User: Which surface of the ABM domain-containing protein from Bacillales does this nanobody cover?

The target sequence is: MKNEQYVMELVLFKLKEGTDKDSFHKAAAELSDALQTQLPGFKERQLLHTSDETQWTDIVYWSDMQMAVAAMEKLKSVPAFQTFASMIDSKDIHLLHLIPVNLET

The starting nanobody is: QVQLVESGGGLVQAGGSLRLSCAASGIPVSDVYMGWYRQAPGKERELVAGIEALTGSTYYADSVKGRFTISRDNAKNTVYLQMNSLKPEDTAVYYCAALDVRGLYEFYWGQGTQVTVSS

Here is the predicted structure of the unmutated complex.
Amino acid sequence: MKNEQYVMELVLFKLKEGTDKDSFHKAAAELSDALQTQLPGFKERQLLHTSDETQWTDIVYWSDMQMAVAAMEKLKSVPAFQTFASMIDSKDIHLLHLIPVNLET
Amino acid sequence: QVQLVESGGGLVQAGGSLRLSCAASGIPVSDVYMGWYRQAPGKERELVAGIEALTGSTYYADSVKGRFTISRDNAKNTVYLQMNSLKPEDTAVYYCAALDVRGLYEFYWGQGTQVTVSS
Repeated sequence: MKNEQYVMELVLFKLKEGTDKDSFHKAAAELSDALQTQLPGFKERQLLHTSDETQWTDIVYWSDMQMAVAAMEKLKSVPAFQTFASMIDSKDIHLLHLIPVNLET
Repeated sequence: QVQLVESGGGLVQAGGSLRLSCAASGIPVSDVYMGWYRQAPGKERELVAGIEALTGSTYYADSVKGRFTISRDNAKNTVYLQMNSLKPEDTAVYYCAALDVRGLYEFYWGQGTQVTVSS
């Protein structure tokens, strides 16, 4: 198949002080299951952190911008998302939607 | 409380222009993702244009790219949609929306403004 456009959603955040990492990992896994089964246009997810675990990045690939933005509205009512988001420090959340550059010639 | 009030809709002939305004209160437009959506009769609501909080980076649906421009005026706490070269297929109710990712993806919607483009 030829190159397809996708949208990469990049969310940078910190955890609330005292967050139990095992609980966060479990919540993150449950959110991945919900994304796969309940959110149209979901393609792939990668959750990452800095080596000292002080800064986190959630990368989610969507089929297009319409789906990425629609997912933000839907996620508010998804219990797995509510649990996941409750562990995040809301003061320093940054979100970007990024479009791939085709570097093939 | 967060409130979004759209204005500027109306009837216009094909090829004409309109400028929609979304006056926000209760939240700075620079702190949130702002988007314009539209819904034509019998169709699902679609994202038309958006502007990101931090960077001010903009997005446009392919159907409006080059014709519509989203902008914001932080001093007036207002977001605009300049719609040029209007076509009958642009006929819809246009909604302003705000998304605060800091508040568990709190979504706020205006009541909508009708745009009708006659041929």

Expert: It covers a helical face and the neighboring loop and strand. On the target, Met65, Val69, Met72, Leu75, Phe81, Ala85, Ile93 and Leu95 offer nonpolar surface, alongside polar Gln66, Glu73, Lys76 and Ser90. Numbering is sequential along each chain, without an antibody scheme.

Every structure and binding effect here is computed, and none is measured. Each round makes replacements in the template, the best nanobody so far, and is judged against it.

User: What happens with Tyr59 to Glu in CDR2 and Val101 to Leu in CDR3?

Expert: The predicted effect is strongly negative. In the template, Tyr59 rests on the target's Met65, and Val101 on its Ile93 and Leu95. The variant has no reliable placement. A charge beside methionine or a longer side chain at 101 could be responsible.

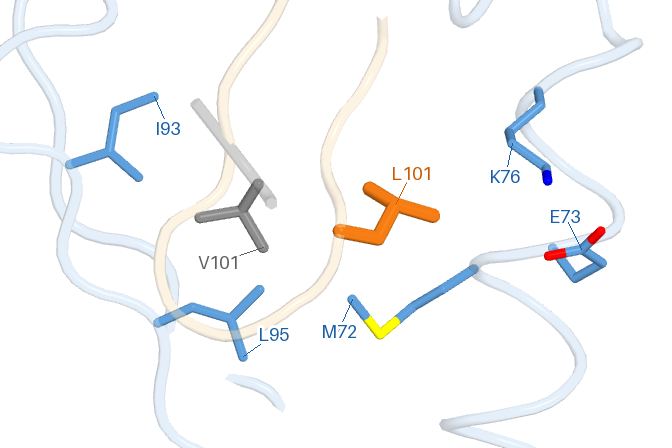
Val101 to Leu near the target's Ile93 and Leu95, with the old side chain gray, the new one orange and target residues blue. Each close-up shows one of several predicted models, with close polar atoms joined by dashes; the text counts only contacts that most of the models share.

User: How about Tyr59 to Phe with Phe107 to Trp in CDR3?

Expert: This pair has a positive predicted effect and becomes the template. Phe59, lacking the hydroxyl, adds the target's Val69 to its Met65 contact. Trp107 keeps the contact with Glu73, lies against Met72 and hydrogen-bonds to that residue's backbone, which phenylalanine's ring cannot do. Elsewhere, the binder's Arg102 gains a hydrogen bond and Leu47 loses one. Either replacement could supply the benefit.

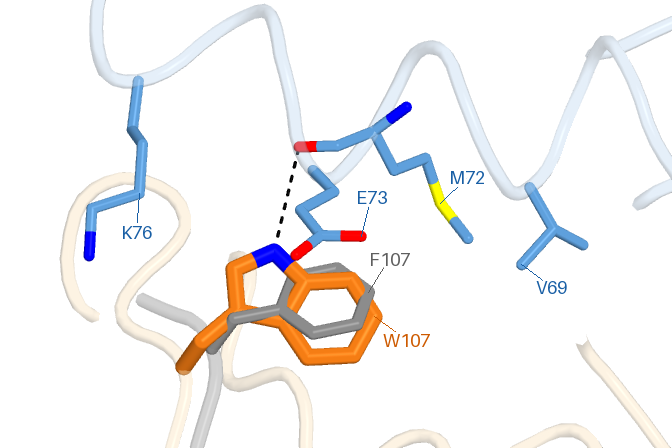
Phe107 to Trp beside the target's Met72 and Glu73.

User: And Tyr33 to Phe in CDR1, with Leu54 to Phe in CDR2?

Expert: The predicted effect is positive, and both carry forward. Tyr33 only grazes the target's Val69, whereas Phe33 settles against it, plausibly a better nonpolar match. Leu54 brushes the target's His94, and Phe54 finds no consistent partner. The contacts point toward position 33, but the two are not tested separately.

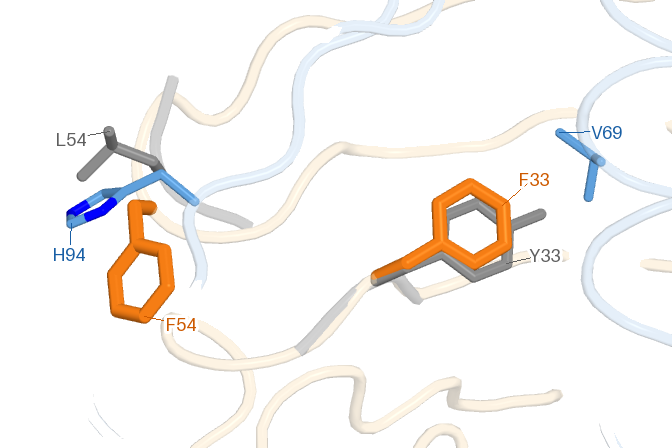
Tyr33 to Phe and Leu54 to Phe, with the target's Val69 and His94.

User: What about Phe59 to Tyr and Trp107 to Arg?

Expert: Their predicted effect is negative. Tyr59 keeps the target's Met65 and hydrogen-bonds to Gln66, but loses Val69. Arg107 forms a salt bridge with Glu73 while giving up both interactions with Met72, and the binder's framework Arg45 loses its own bridge to Glu73. The new polar contacts apparently fail to repay those losses.

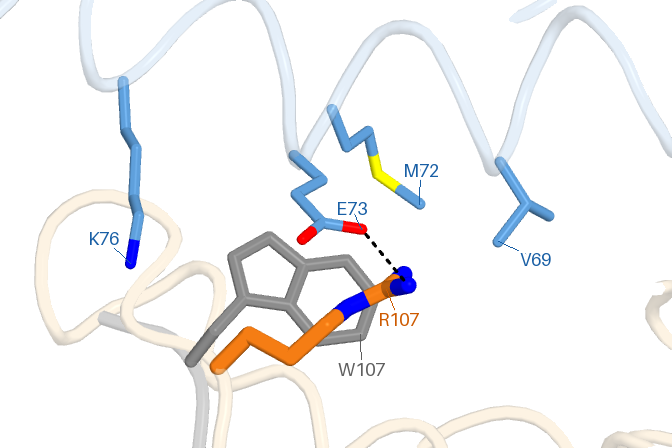
Trp107 to Arg near the target's Met72 and Glu73.

User: Suppose we take Phe33 to Tyr, Thr55 to Ile and Phe59 to Arg?

Expert: The prediction shows a large negative effect. The template's phenylalanines both touch the target's Val69, Phe59 also covers Met65, and Thr55 in CDR2 skims Leu96. No dependable complex emerges. Tyr33 is tolerated in the starting design, so charged Arg59 on this nonpolar patch is a likelier suspect, though Ile55 may contribute.

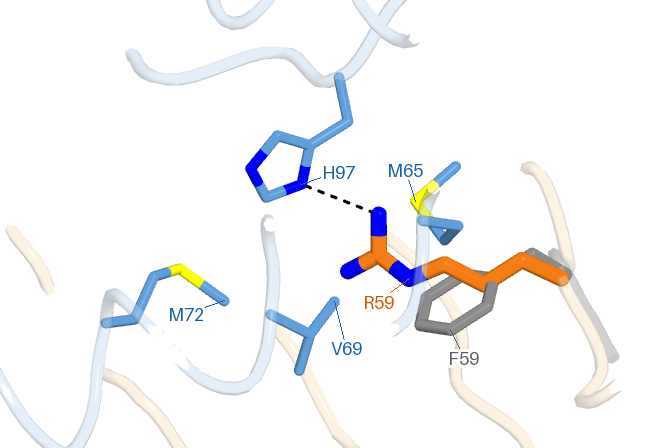
Phe59 to Arg by the target's Met65 and Val69.

User: How do Phe59 to Leu and Leu99 to Arg, in CDR3, fare?

Expert: They have a strongly negative predicted effect. In the template, Phe59 spans the target's Met65 and Val69, and Leu99 leans on Met72. The variant's position is uncertain. Leucine preserves nonpolar character at 59, while arginine may bring an unpaired charge against methionine.

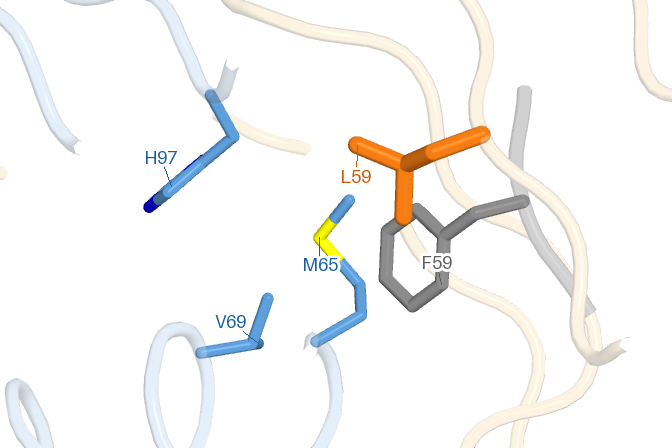
Phe59 to Leu near the target's Met65 and Val69.

User: What follows from Val101 to Ser, Arg102 to Ile and Glu106 to Asp?

Expert: A large negative effect is predicted. In the template's CDR3, Val101 touches the target's Ile93, Arg102 hydrogen-bonds to Ser90, Ile93 and His94, and Glu106 pairs with Lys76. No trustworthy arrangement remains. Serine offers less nonpolar surface, isoleucine's side chain cannot hydrogen-bond, and aspartate has less reach, so each could contribute.

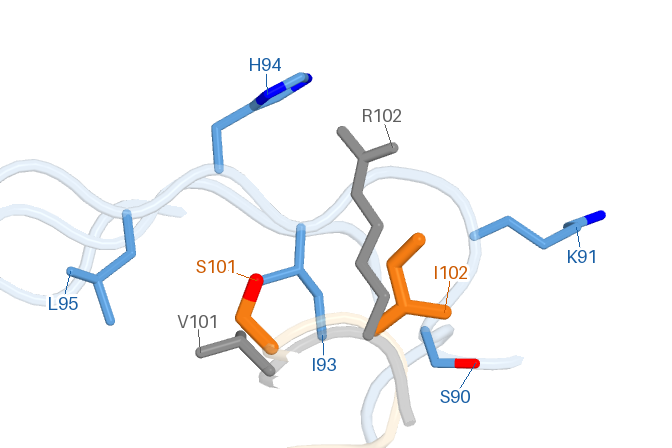
Arg102 to Ile and Val101 to Ser, with the target's Ser90, Ile93 and His94.

User: And Tyr105 to Asn with Glu106 to Gln, both in CDR3?

Expert: Here the predicted effect is negative. Like tyrosine, Asn105 touches the target's Phe81, and it adds a hydrogen bond to the Met72 backbone, but the binder's Trp107 loses its hold on Met72. Neutral Gln106 only brushes Lys76, where glutamate forms a salt bridge. Losing the ring, the charge pair or both may explain the decline.

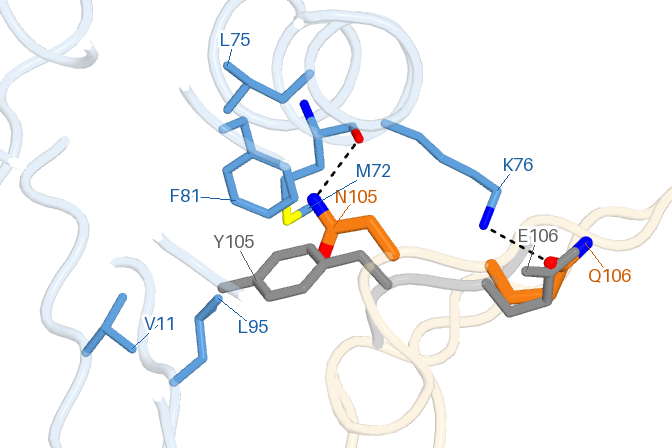
Tyr105 to Asn and Glu106 to Gln near the target's Met72, Lys76 and Phe81.

User: What do Leu99 to Phe, Val101 to Trp and Glu106 to Tyr do?

Expert: Together their predicted effect is strongly negative. The original residues meet the target's Met72, Ile93 and Lys76, respectively, and the variant cannot be placed with confidence. Three bulky rings may crowd the loop, and tyrosine cannot preserve the salt bridge.

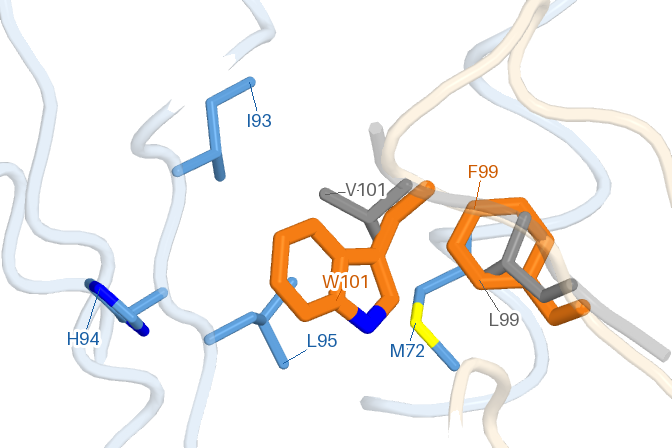
Val101 to Trp and Leu99 to Phe beside the target's Met72 and Ile93.

User: In CDR2, what about Glu52 to Ser and Thr55 to Tyr?

Expert: The effect is predicted to be large and negative. Glu52 lies against the target's His97 and hydrogen-bonds to it, while Thr55 hardly reaches Leu96. With the replacements, no convincing complex forms in the model. Serine may be too short for His97, or tyrosine too bulky beside the strand.

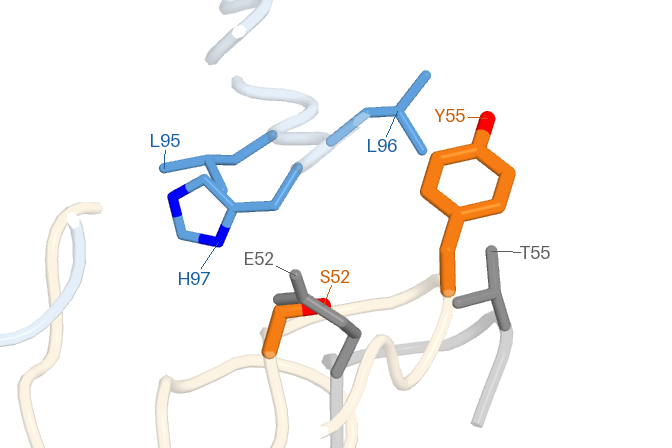
Glu52 to Ser and Thr55 to Tyr by the target's Leu96 and His97.

User: How does Leu99 to Arg do alongside Tyr105 to Gln?

Expert: The pair has a strongly negative predicted effect. Leu99 and Tyr105 contact the target's Met72 and Phe81 in the template, but the variant has no reliable orientation. Both replacements put strongly polar groups toward nonpolar surface, a plausible cost.

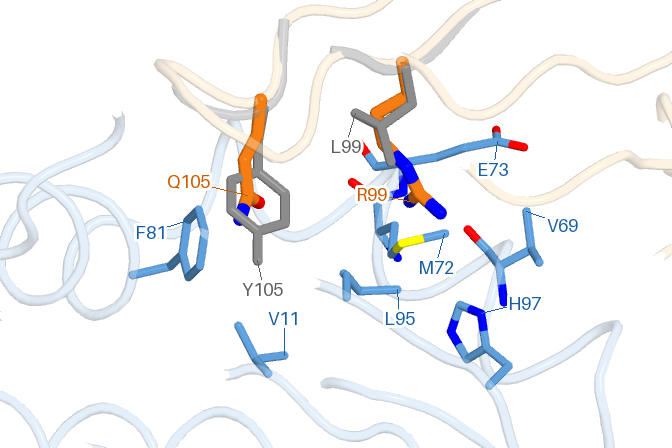
Tyr105 to Gln and Leu99 to Arg, overlaid on the template's pose near the target's Met72 and Phe81.

User: And Arg102 to Ser with Tyr105 to Gln?

Expert: For these, the predicted effect is strongly negative, and the placement is unresolved. Serine lacks arginine's reach along the target's Ser90, Ile93 and His94, and glutamine removes the ring against Phe81. Since Asn105 still permits a modelled complex, losing that ring may not be the whole explanation.

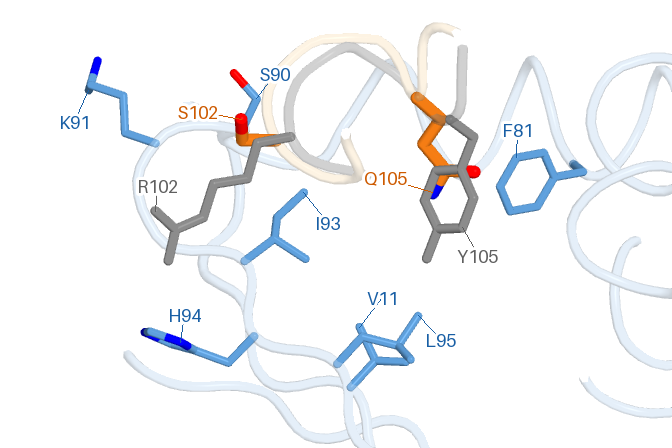
Arg102 to Ser and Tyr105 to Gln, with the target's Phe81, Ser90 and His94.

User: What comes of Glu52 to Asp and Arg102 to Asp?

Expert: A large negative predicted effect, with no credible pose to inspect. Asp52 keeps its charge but may fall short of the target's His97. Asp102 reverses a charge near the target's Asp92 and cannot donate arginine's side-chain hydrogen bonds.

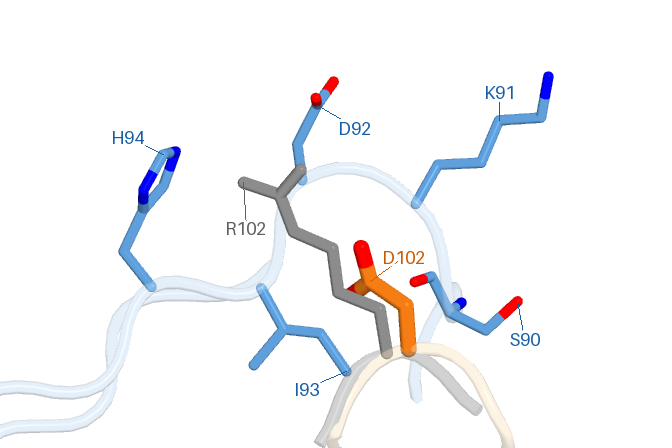
Arg102 to Asp beside the target's loop from Ser90 to Ile93.

User: How about Glu52 to Thr, Leu104 to Asp and Tyr105 to Thr?

Expert: The predicted effect of this set is strongly negative. In the template, Glu52 engages the target's His97, the Leu104 backbone hydrogen-bonds to Lys76, and Tyr105 meets Phe81. The variant's contacts cannot be read reliably. Shorter reach at 52 and less nonpolar surface in CDR3 are both possible causes.

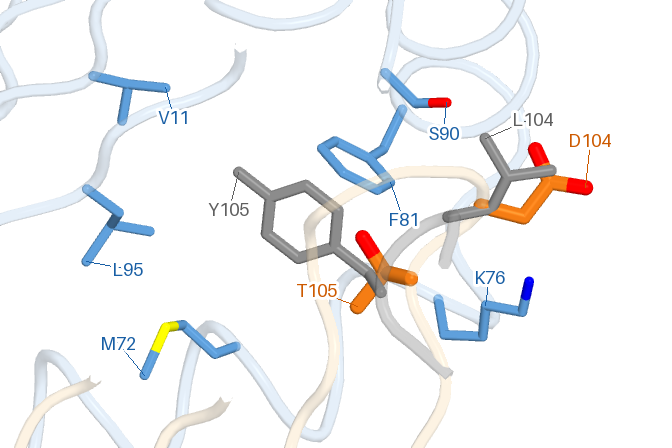
Tyr105 to Thr and Leu104 to Asp, superimposed on the template's pose near the target's Lys76 and Phe81.

User: What about Phe59 to Ile and Trp107 to Asn?

Expert: The predicted effect is negative. Ile59 retains the target's Met65 but loses Val69. Asn107 leaves Met72, instead touching Lys76 and hydrogen-bonding to the Glu73 backbone. The binder's Arg102 also loses two hydrogen bonds. The smaller side chains seem to cover the helix less well than the rings.

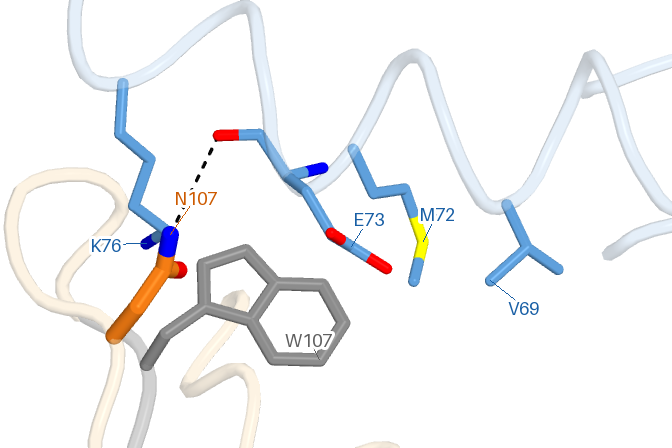
Trp107 to Asn with the target's Met72, Glu73 and Lys76.

User: And Leu99 to Gly with Tyr105 to Trp?

Expert: These have a large positive predicted effect and enter the template. Gly99 gives up leucine's contact with the target's Met72, but Trp105 reaches Met72, Leu75 and Ile93 as well as tyrosine's partner, Phe81. The binder's Phe33 gains Met72, and Phe54 now rests on His94 and Leu95. Glycine may make room for the larger ring to fill this nonpolar pocket, though neither replacement is tested alone.

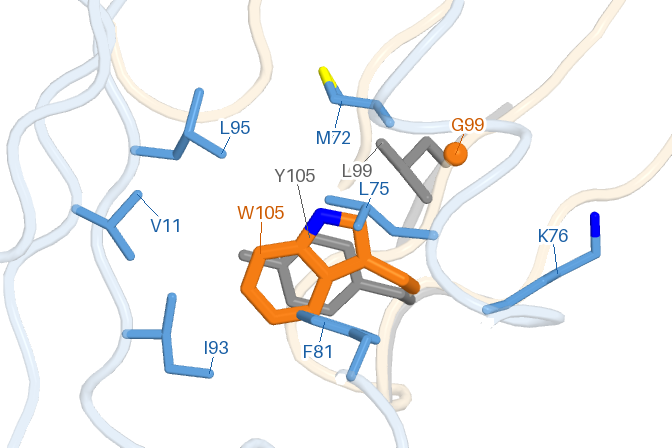
Tyr105 to Trp and Leu99 to Gly among the target's Met72, Leu75, Phe81 and Ile93.

User: What happens with Phe33 to Asp and Phe59 to Asn?

Expert: The predicted effect is large and negative. The two rings cover the target's Met65, Val69 and Met72, and the variant finds no dependable placement. Small polar side chains probably suit this greasy stretch poorly.

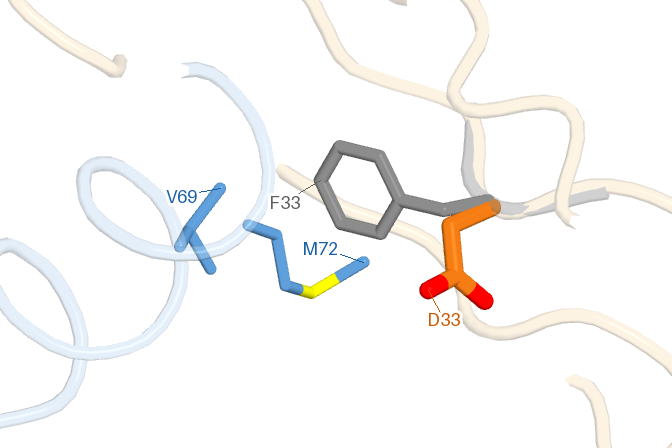
Phe33 to Asp, laid onto the template's pose beside the target's Val69 and Met72.

User: How do Phe33 to Leu and Val101 to Ile compare?

Expert: Their predicted effect is strongly negative. Leu33 keeps the target's Met72 but loses Val69. Ile101 adds Met72 and Leu95 to valine's Ile93 contact, while the binder's Phe54 loses His94 and Leu95. Shape may matter even among nonpolar residues, though these contacts do not fully explain so large a drop.

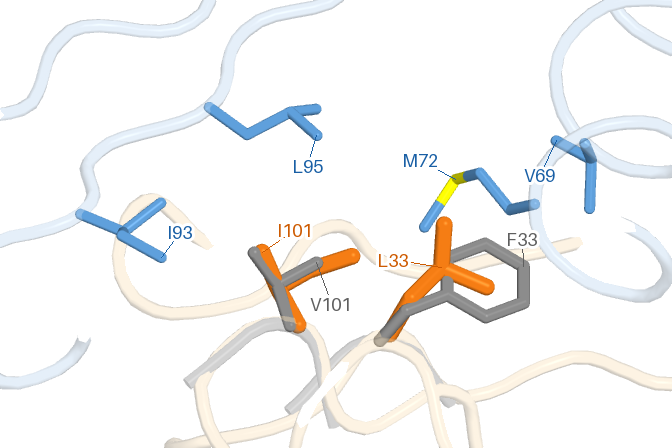
Val101 to Ile and Phe33 to Leu near the target's Val69, Met72, Ile93 and Leu95.

User: What about Pro28 to Thr and Val32 to Ala in CDR1, with Gly103 to Ala in CDR3?

Expert: The predicted effect is positive, and all three are kept. Positions 28 and 32 make no lasting target contact before or after. Unlike glycine, Ala103 hydrogen-bonds through its backbone to the target's Lys76. The binder's Leu104 gains a similar bond and touches Ala85, while Arg102 trades Ile93 for the Lys91 backbone. Alanine may steady the loop, but the credit cannot be divided.

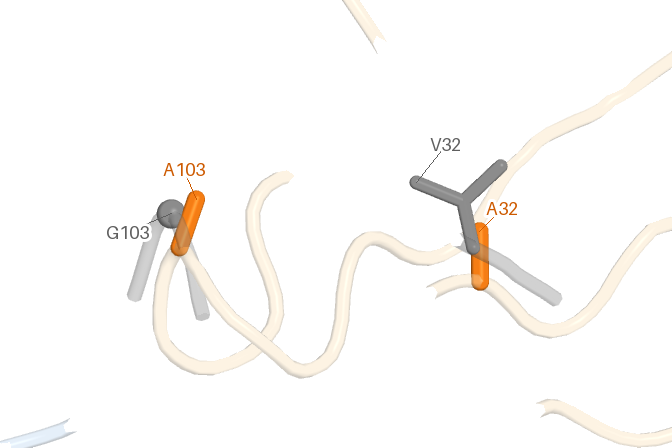
Gly103 to Ala and Val32 to Ala, with no target residue close enough to be drawn.

User: Which design comes out best, and what does this target want?

Expert: That latest template is best, with a confidently modelled interface and a large predicted gain over the start. It carries Thr28, Ala32, Phe33, Phe54, Phe59, Gly99, Ala103, Trp105 and Trp107.

Its sequence is: QVQLVESGGGLVQAGGSLRLSCAASGITVSDAFMGWYRQAPGKERELVAGIEAFTGSTFYADSVKGRFTISRDNAKNTVYLQMNSLKPEDTAVYYCAAGDVRALWEWYWGQGTQVTVSS

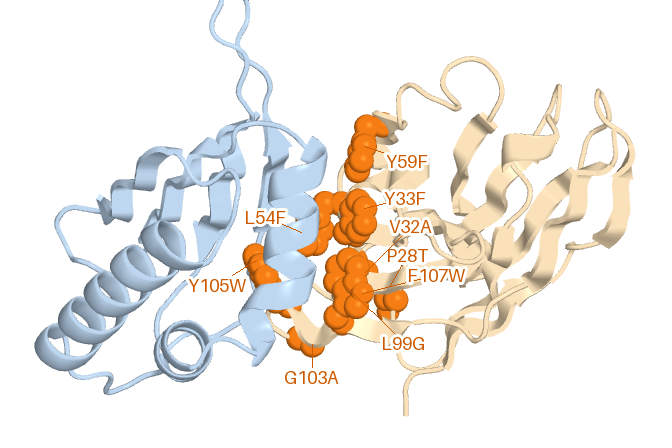
The whole final complex, with the target pale blue, the binder pale orange and side chains that differ from the start as orange spheres.

The predictions favor aromatic cover of the target's nonpolar surface: Phe33 and Phe59 over Met65, Val69 and Met72, Trp107 against Met72 and Glu73, and Phe54 on His94 and Leu95. They favor Trp105, paired with Gly99, in the pocket lined by Val11, Met72, Leu75, Phe81 and Ile93, with compact Val101 against Ile93 and Leu95.

Around that core, they favor keeping long polar side chains: the binder's Glu52 at His97, Glu106 at Lys76, Arg45 at Glu73 and Arg102 along the Ser90 loop. Backbone bonds from Ala103 and Leu104 also hold the target's Lys76.

With the caveat that every round combines replacements, the predictions argue against charges at binder positions 33, 59 and 99, extra bulk at 101, shorter side chains at 52, 102 and 106, and giving up the rings at 33, 59, 105 and 107.